The target was the ascorbate-specific PTS system EIIA component from Anaerococcus.

Target sequence: MEFTDKNTEFDIVVKDWEQAILETGKLLEESGYANENYKYNIINDVKNYGSYIMISPNVVIPHTRPENGALKIGCTIITIKNDIYFDDNNKDAIKVLIGFTAIDNKNHLEMLKNIINIIEKGLVDKLNYFLNLSKKDKLIYLNSLVKGGK

Starting minibinder: SEEEALAVMKPKLKEVRKRHMKKVRKAKTAKERLKVLIDFLDEQIEIMEKTGFDEYIIDSFRQLLIELKKEQ

The predicted pose of the binder on its target:
């Protein structure tokens, strides 16, 4: 897994959490990982279940089941410049969206391992440090956290 | 019904998530944060199973929990 300017977008401005997921889904779509429906299916899941995709303050993992629009395994990262919130969480702004797709159980597990390494090793303690890096240094930082980042 | 169960459990999920975020912010070491995240995933998965979340979504969090426990 490798992050480039093809599968990342840093420091964007969006009006609300729905637009943040739409931008995540658009990036997944442009990267060839998902079709146009995937992002809307994620939004519907959040509307039904609440903000279950935020597992650490400020960090979310937008995803849904493969039949809801996944085309191949992939991962994207977006950072948000302004403060936006899920309806059911007015304390923790959404700052980092790690969108992903998977098509089988093996690739799904490998993807989740990489995502947890990014969150635990890179974002929980060092969120403000990461968010204040240049776009180039954000890519270097993210790639240092994954095996494919050598 | 699944709709009725979800309506009852949504406030519980919100409180679990809110409590979790406070604990993550208070944790001072990586070891403490790992424990906090493991405890949160255990609790959230249990509630998700009772509320009829999509099984693929629940399994995503089960797999995260398994990987985190290997780090302990």

All structures were computed, and each mutation's effect was inferred from the predicted interface rather than measured.

## Design 1: R25K

R25K, in the binder's first helix, was predicted to be tolerated. Lysine kept arginine's salt bridge to target D92 and added contact with target P57, suggesting that either positive side chain could serve. The starting design remained the current lead.

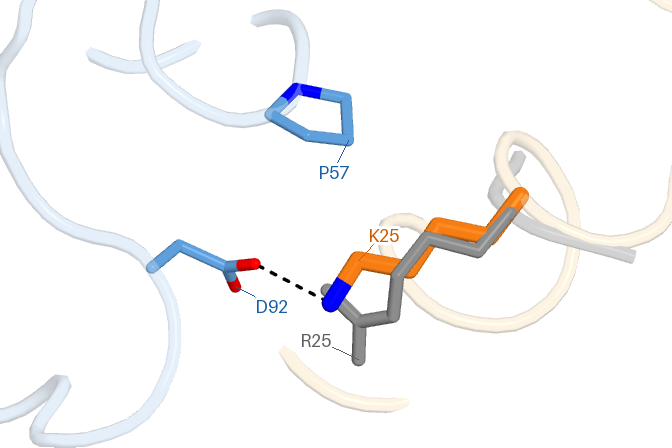
R25K beside target P57 and D92, with the old side chain gray, the new one orange and target residues blue. These views use one predicted model apiece and draw its polar contacts as dashes; the discussion ignores those that don't recur across predictions.

## Design 2: L13Q

With L13Q in helix 1, the design was expected to be a stronger binder and became the current lead. Leucine had made no consistent target contact, whereas glutamine hydrogen-bonded to the backbone of target Y49 and rested against G50. Its amide probably suited this exposed backbone, although binder K10 lost a hydrogen bond to target N48.

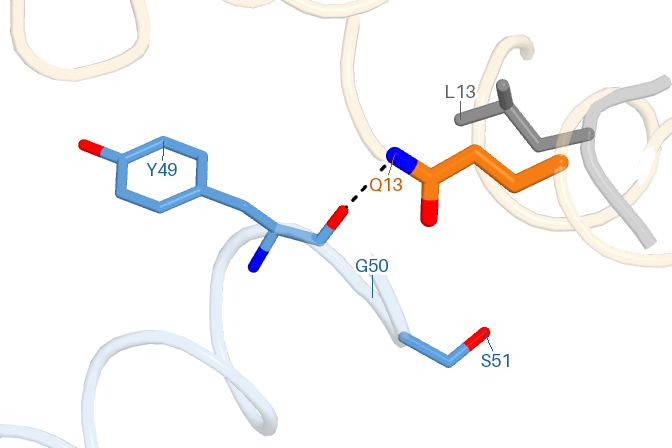
L13Q with target Y49, G50 and S51.

## Design 3: Y56N and L64A

Together, Y56N and L64A in helix 3 made binding far less likely, by the model. Binder Y56 had lain against target R65, P66, N105 and H108, hydrogen-bonding to N105 and the D104 backbone, while binder L64 had touched target L109 and K113. Both replacements removed packing surface, but the mutant could not be placed reliably, so its contacts were unknown. The pair was dropped.

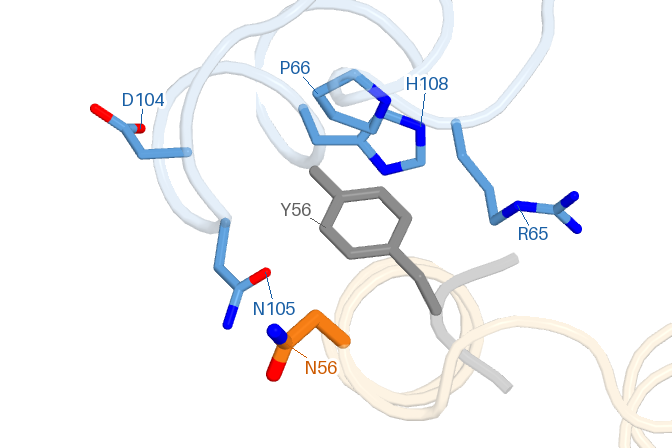
Y56N with target R65, P66, D104, N105 and H108.

## Design 4: Y56A

Y56A alone was predicted to be severely damaging and was discarded. Alanine only grazed target N105, giving up the tyrosine's hydrogen bonds and its packing against target R65, P66 and H108. A methyl group was apparently too small to span this patch.

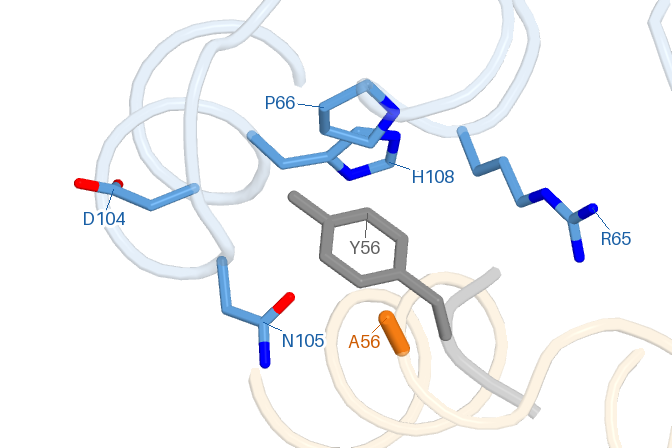
Y56A with target R65, P66, D104, N105 and H108.

## Design 5: R25E and M48S

Combining R25E in helix 1 with M48S in helix 2 gave a design expected to be a much weaker binder. Glutamate paired with target K91, but arginine's contacts with target D92 and P57 disappeared. Serine lost methionine's packing against target Y52. Charge reversal near an aspartate, lost hydrophobic contact, or both could have been responsible. Neither mutation was kept.

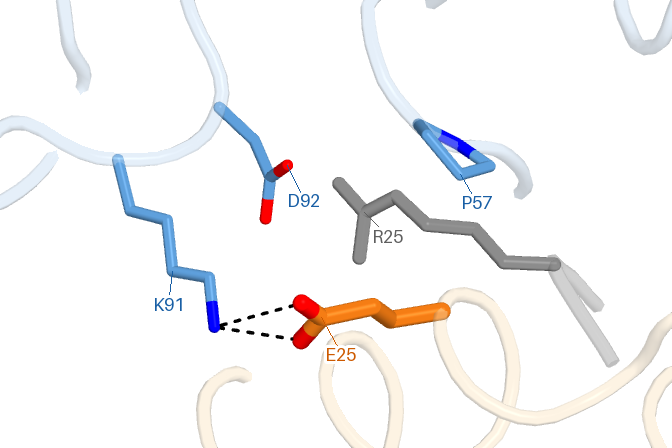
R25E with target P57, K91 and D92.

## Design 6: R25K

Tried again with binder Q13 in place, R25K left the modelled likelihood of binding about the same. Both side chains touched target P57 and formed a salt bridge with D92, so the two basic residues again looked interchangeable. The current lead kept arginine.

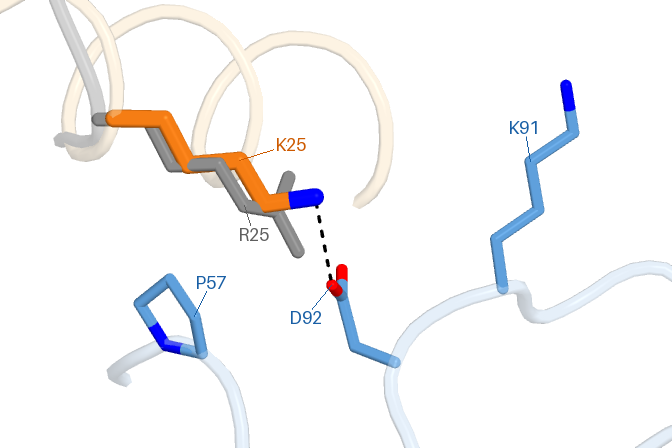
R25K with target P57, K91 and D92.

## Design 7: F53M and S60L

F53M, in the loop before helix 3, and S60L, within that helix, were predicted to be tolerated together. Methionine preserved phenylalanine's contacts with target Y49 and Y52. Leucine touched target H108, as serine had, and also reached L109 and L112. The extra hydrophobic contact brought no net predicted gain, though opposing effects could have cancelled. The current lead was unchanged.

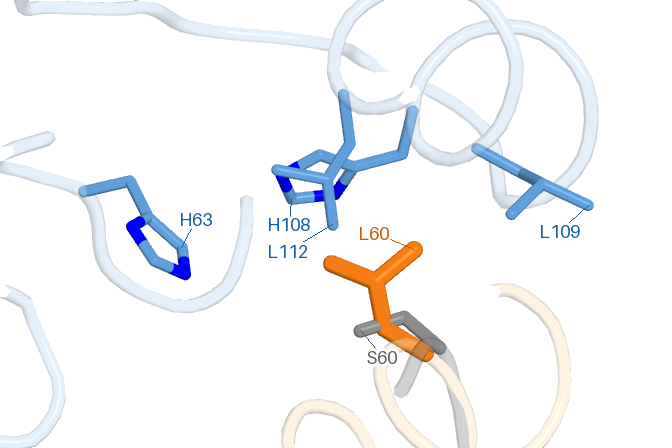
S60L with target H63, H108, L109 and L112.

## Design 8: R17D and F53V

The design carrying R17D in helix 1 and F53V in the loop was less likely to bind, by the model, and was set aside. Aspartate retained a hydrogen bond to target S51 but lost arginine's packing against M54. Valine touched target Y49 but no longer Y52. Shorter reach at either position, or the reversed charge, might explain the decline.

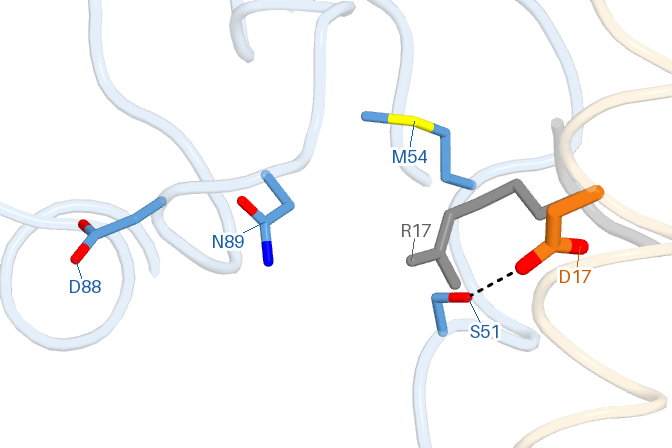
R17D with target S51, M54, D88 and N89.

## Design 9: Q13L and Y56L

The reversion Q13L, paired with Y56L, was predicted to be highly damaging. Binder position 13 lost its hydrogen bond to target Y49, and leucine at 56 kept only target R65 among the tyrosine's partners. The binder also shifted on the target. Both mutations removed hydrogen bonds and could have contributed, and neither was carried forward.

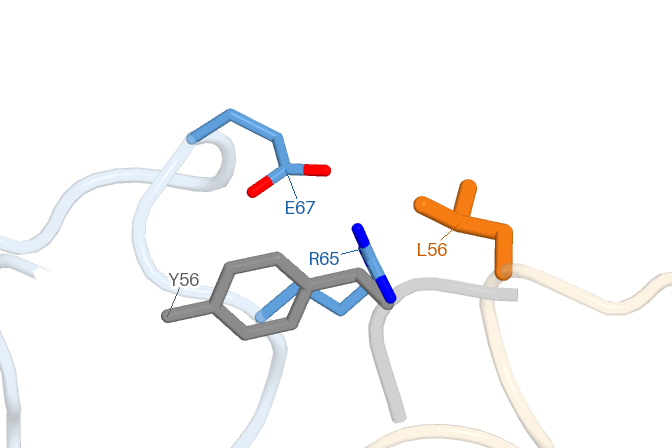
Y56L with target R65 and E67, the old binder laid onto the new pose.

## Design 10: L37I and Y56L

With L37I in helix 2 alongside Y56L, a far weaker binder was expected, and the current lead stood. Isoleucine maintained the contact with target I116, whereas leucine at 56 touched only target N105 and made no hydrogen bonds. Y56L was not isolated, but the Y56A result made loss of the tyrosine the likelier cause.

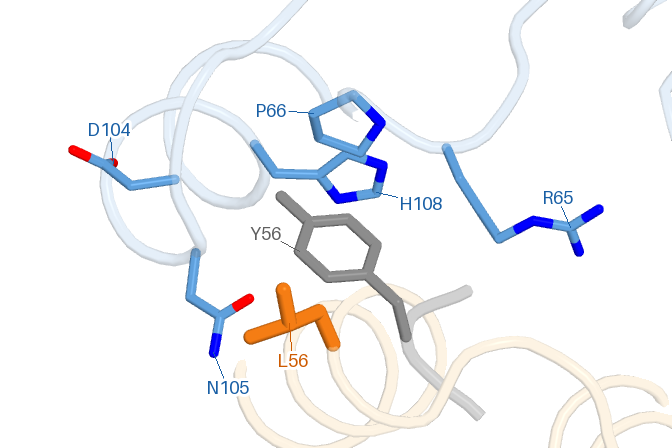
Y56L with target R65, P66, D104, N105 and H108.

## Design 11: K14R

K14R in helix 1 was predicted to be roughly neutral and was not adopted. Lysine and arginine each only brushed target D88, consistent with a peripheral position. Elsewhere, binder R17 lost contacts with target S51 and M54, while the backbone of binder D54 gained a hydrogen bond to target Y49.

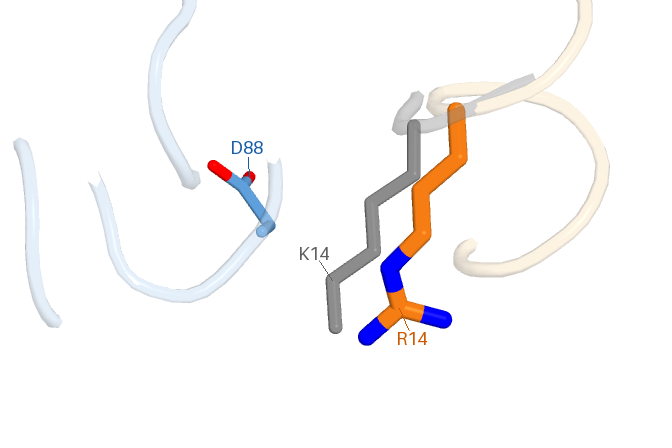
K14R with target D88.

## Design 12: D54V

By the model, the loop mutation D54V made binding much less likely. Aspartate had packed against target R65 and formed a salt bridge with it, while valine touched target Y49 instead. A small hydrophobic contact apparently could not replace the charge pair, and binder L37 and L64 also lost packing. The current lead retained aspartate.

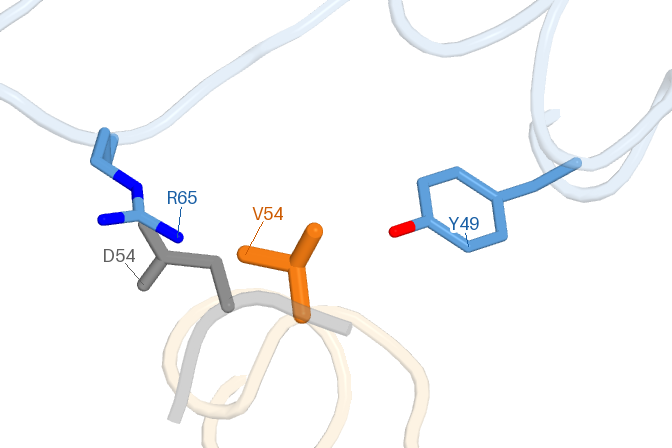
D54V with target Y49 and R65.

## Design 13: M21F and Q63K

M21F in helix 1 and Q63K in helix 3 were jointly predicted to be advantageous, and both entered the current lead. Phenylalanine covered the same target loop as methionine, M54 through P57, but no longer touched D92. Where glutamine had only touched target L109, lysine lay along H108, L109 and L112 and hydrogen-bonded to N105 and H108. Its long carbon chain and charged tip plausibly suited this mixed surface, though the two mutations' contributions could not be separated.

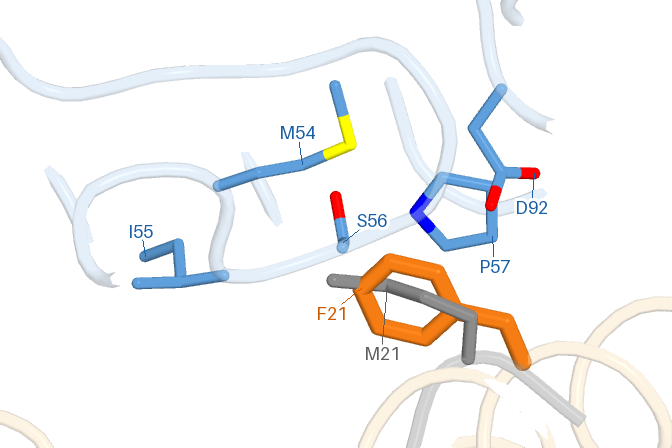
M21F with target M54, I55, S56, P57 and D92.

## Design 14: R17N

R17N was expected to yield a weaker binder and was not kept. Asparagine preserved the hydrogen bonds to target S51 but lost arginine's packing there and its salt bridge to target D88, and the binder moved. As with aspartate earlier, hydrogen bonding to S51 seemed insufficient without arginine's length or positive charge.

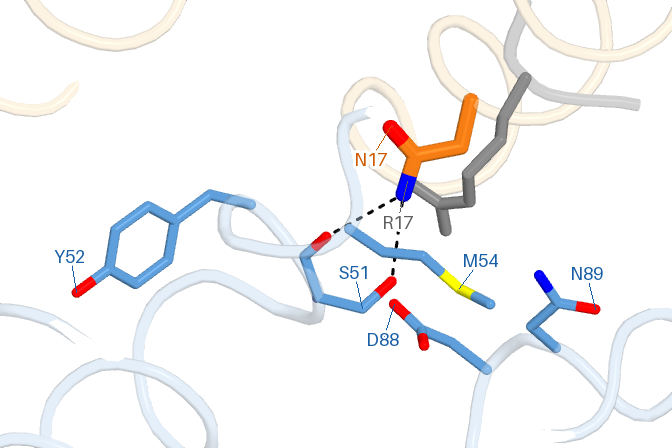
R17N with target S51, Y52, M54, D88 and N89.

## Design 15: R25K and I57L

Pairing R25K with I57L in helix 3 made the design more likely to bind, by the model, and it became the current lead. Leucine kept isoleucine's contacts with target Y49 and Y52 and also reached target H63, perhaps because its branch lies farther from the backbone. Lysine held the salt bridge to target D92 and added P57. Since R25K alone had been neutral in earlier backgrounds, I57L was the likelier contributor, although it was never tried alone.

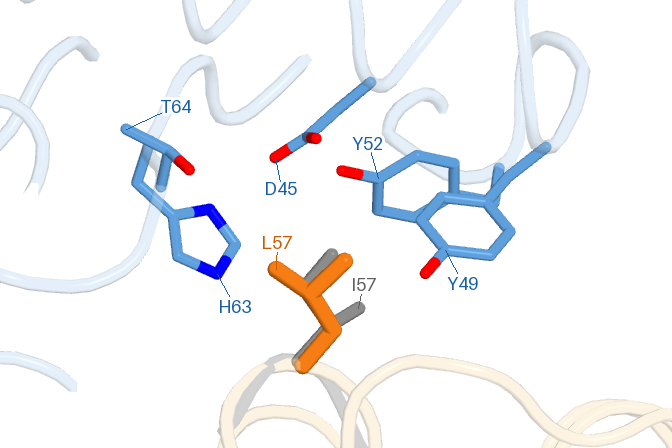
I57L with target D45, Y49, Y52, H63 and T64.

## Design 16: A30E

The helix 2 mutation A30E was predicted to be tolerated but was not taken forward. Alanine had scarcely reached target D125, and glutamate sat near the similarly charged target E120. Any repulsion seemed to cost little, possibly because the position lay at the interface's edge.

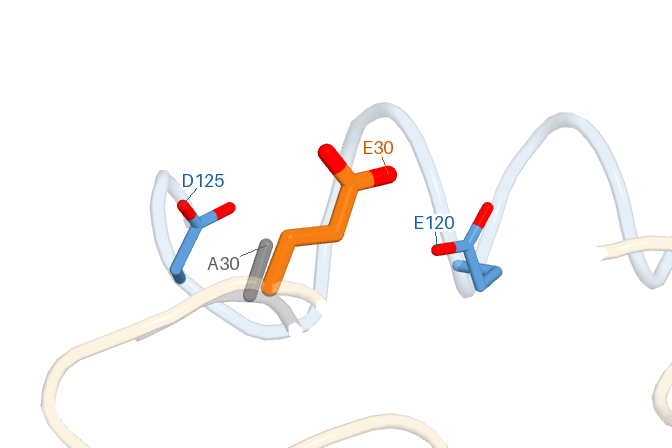
A30E with target E120 and D125.

## The final design and what the target favored

Design 15 was the best overall. Carrying L13Q, M21F, R25K, I57L and Q63K, it had a confidently predicted interface and was expected to be a much stronger binder than the starting design.

Final sequence: SEEEALAVMKPKQKEVRKRHFKKVKKAKTAKERLKVLIDFLDEQIEIMEKTGFDEYLIDSFRKLLIELKKEQ

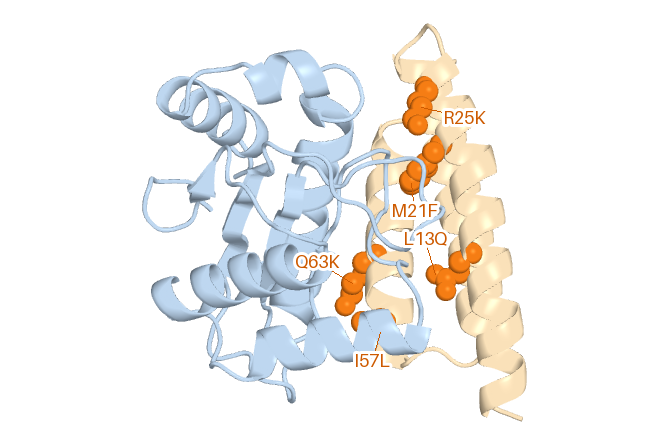
The final complex, with the target pale blue, the binder pale orange and side chains that differ from the start as orange spheres.

The predictions most clearly favored tyrosine at binder position 56, against target R65, P66 and H108, and aspartate at 54, paired with target R65. Along helix 1, they favored glutamine at 13 to meet the target Y49 backbone, arginine at 17 to reach target S51 and its surroundings, and either arginine or lysine at 25 opposite target D92.

Hydrophobic binder residues supplied much of the remaining interface: phenylalanine or methionine at 53 and leucine at 57 against target Y49 and Y52, and phenylalanine at 21 over target M54 through P57. Binder K63 combined packing with hydrogen bonds around target H108. Support for these choices came only from paired mutations.

The predictions argued against smaller side chains at binder position 56, valine at 54, and short polar residues at 17. Glutamate at 25 together with serine at 48 was also strongly disfavored.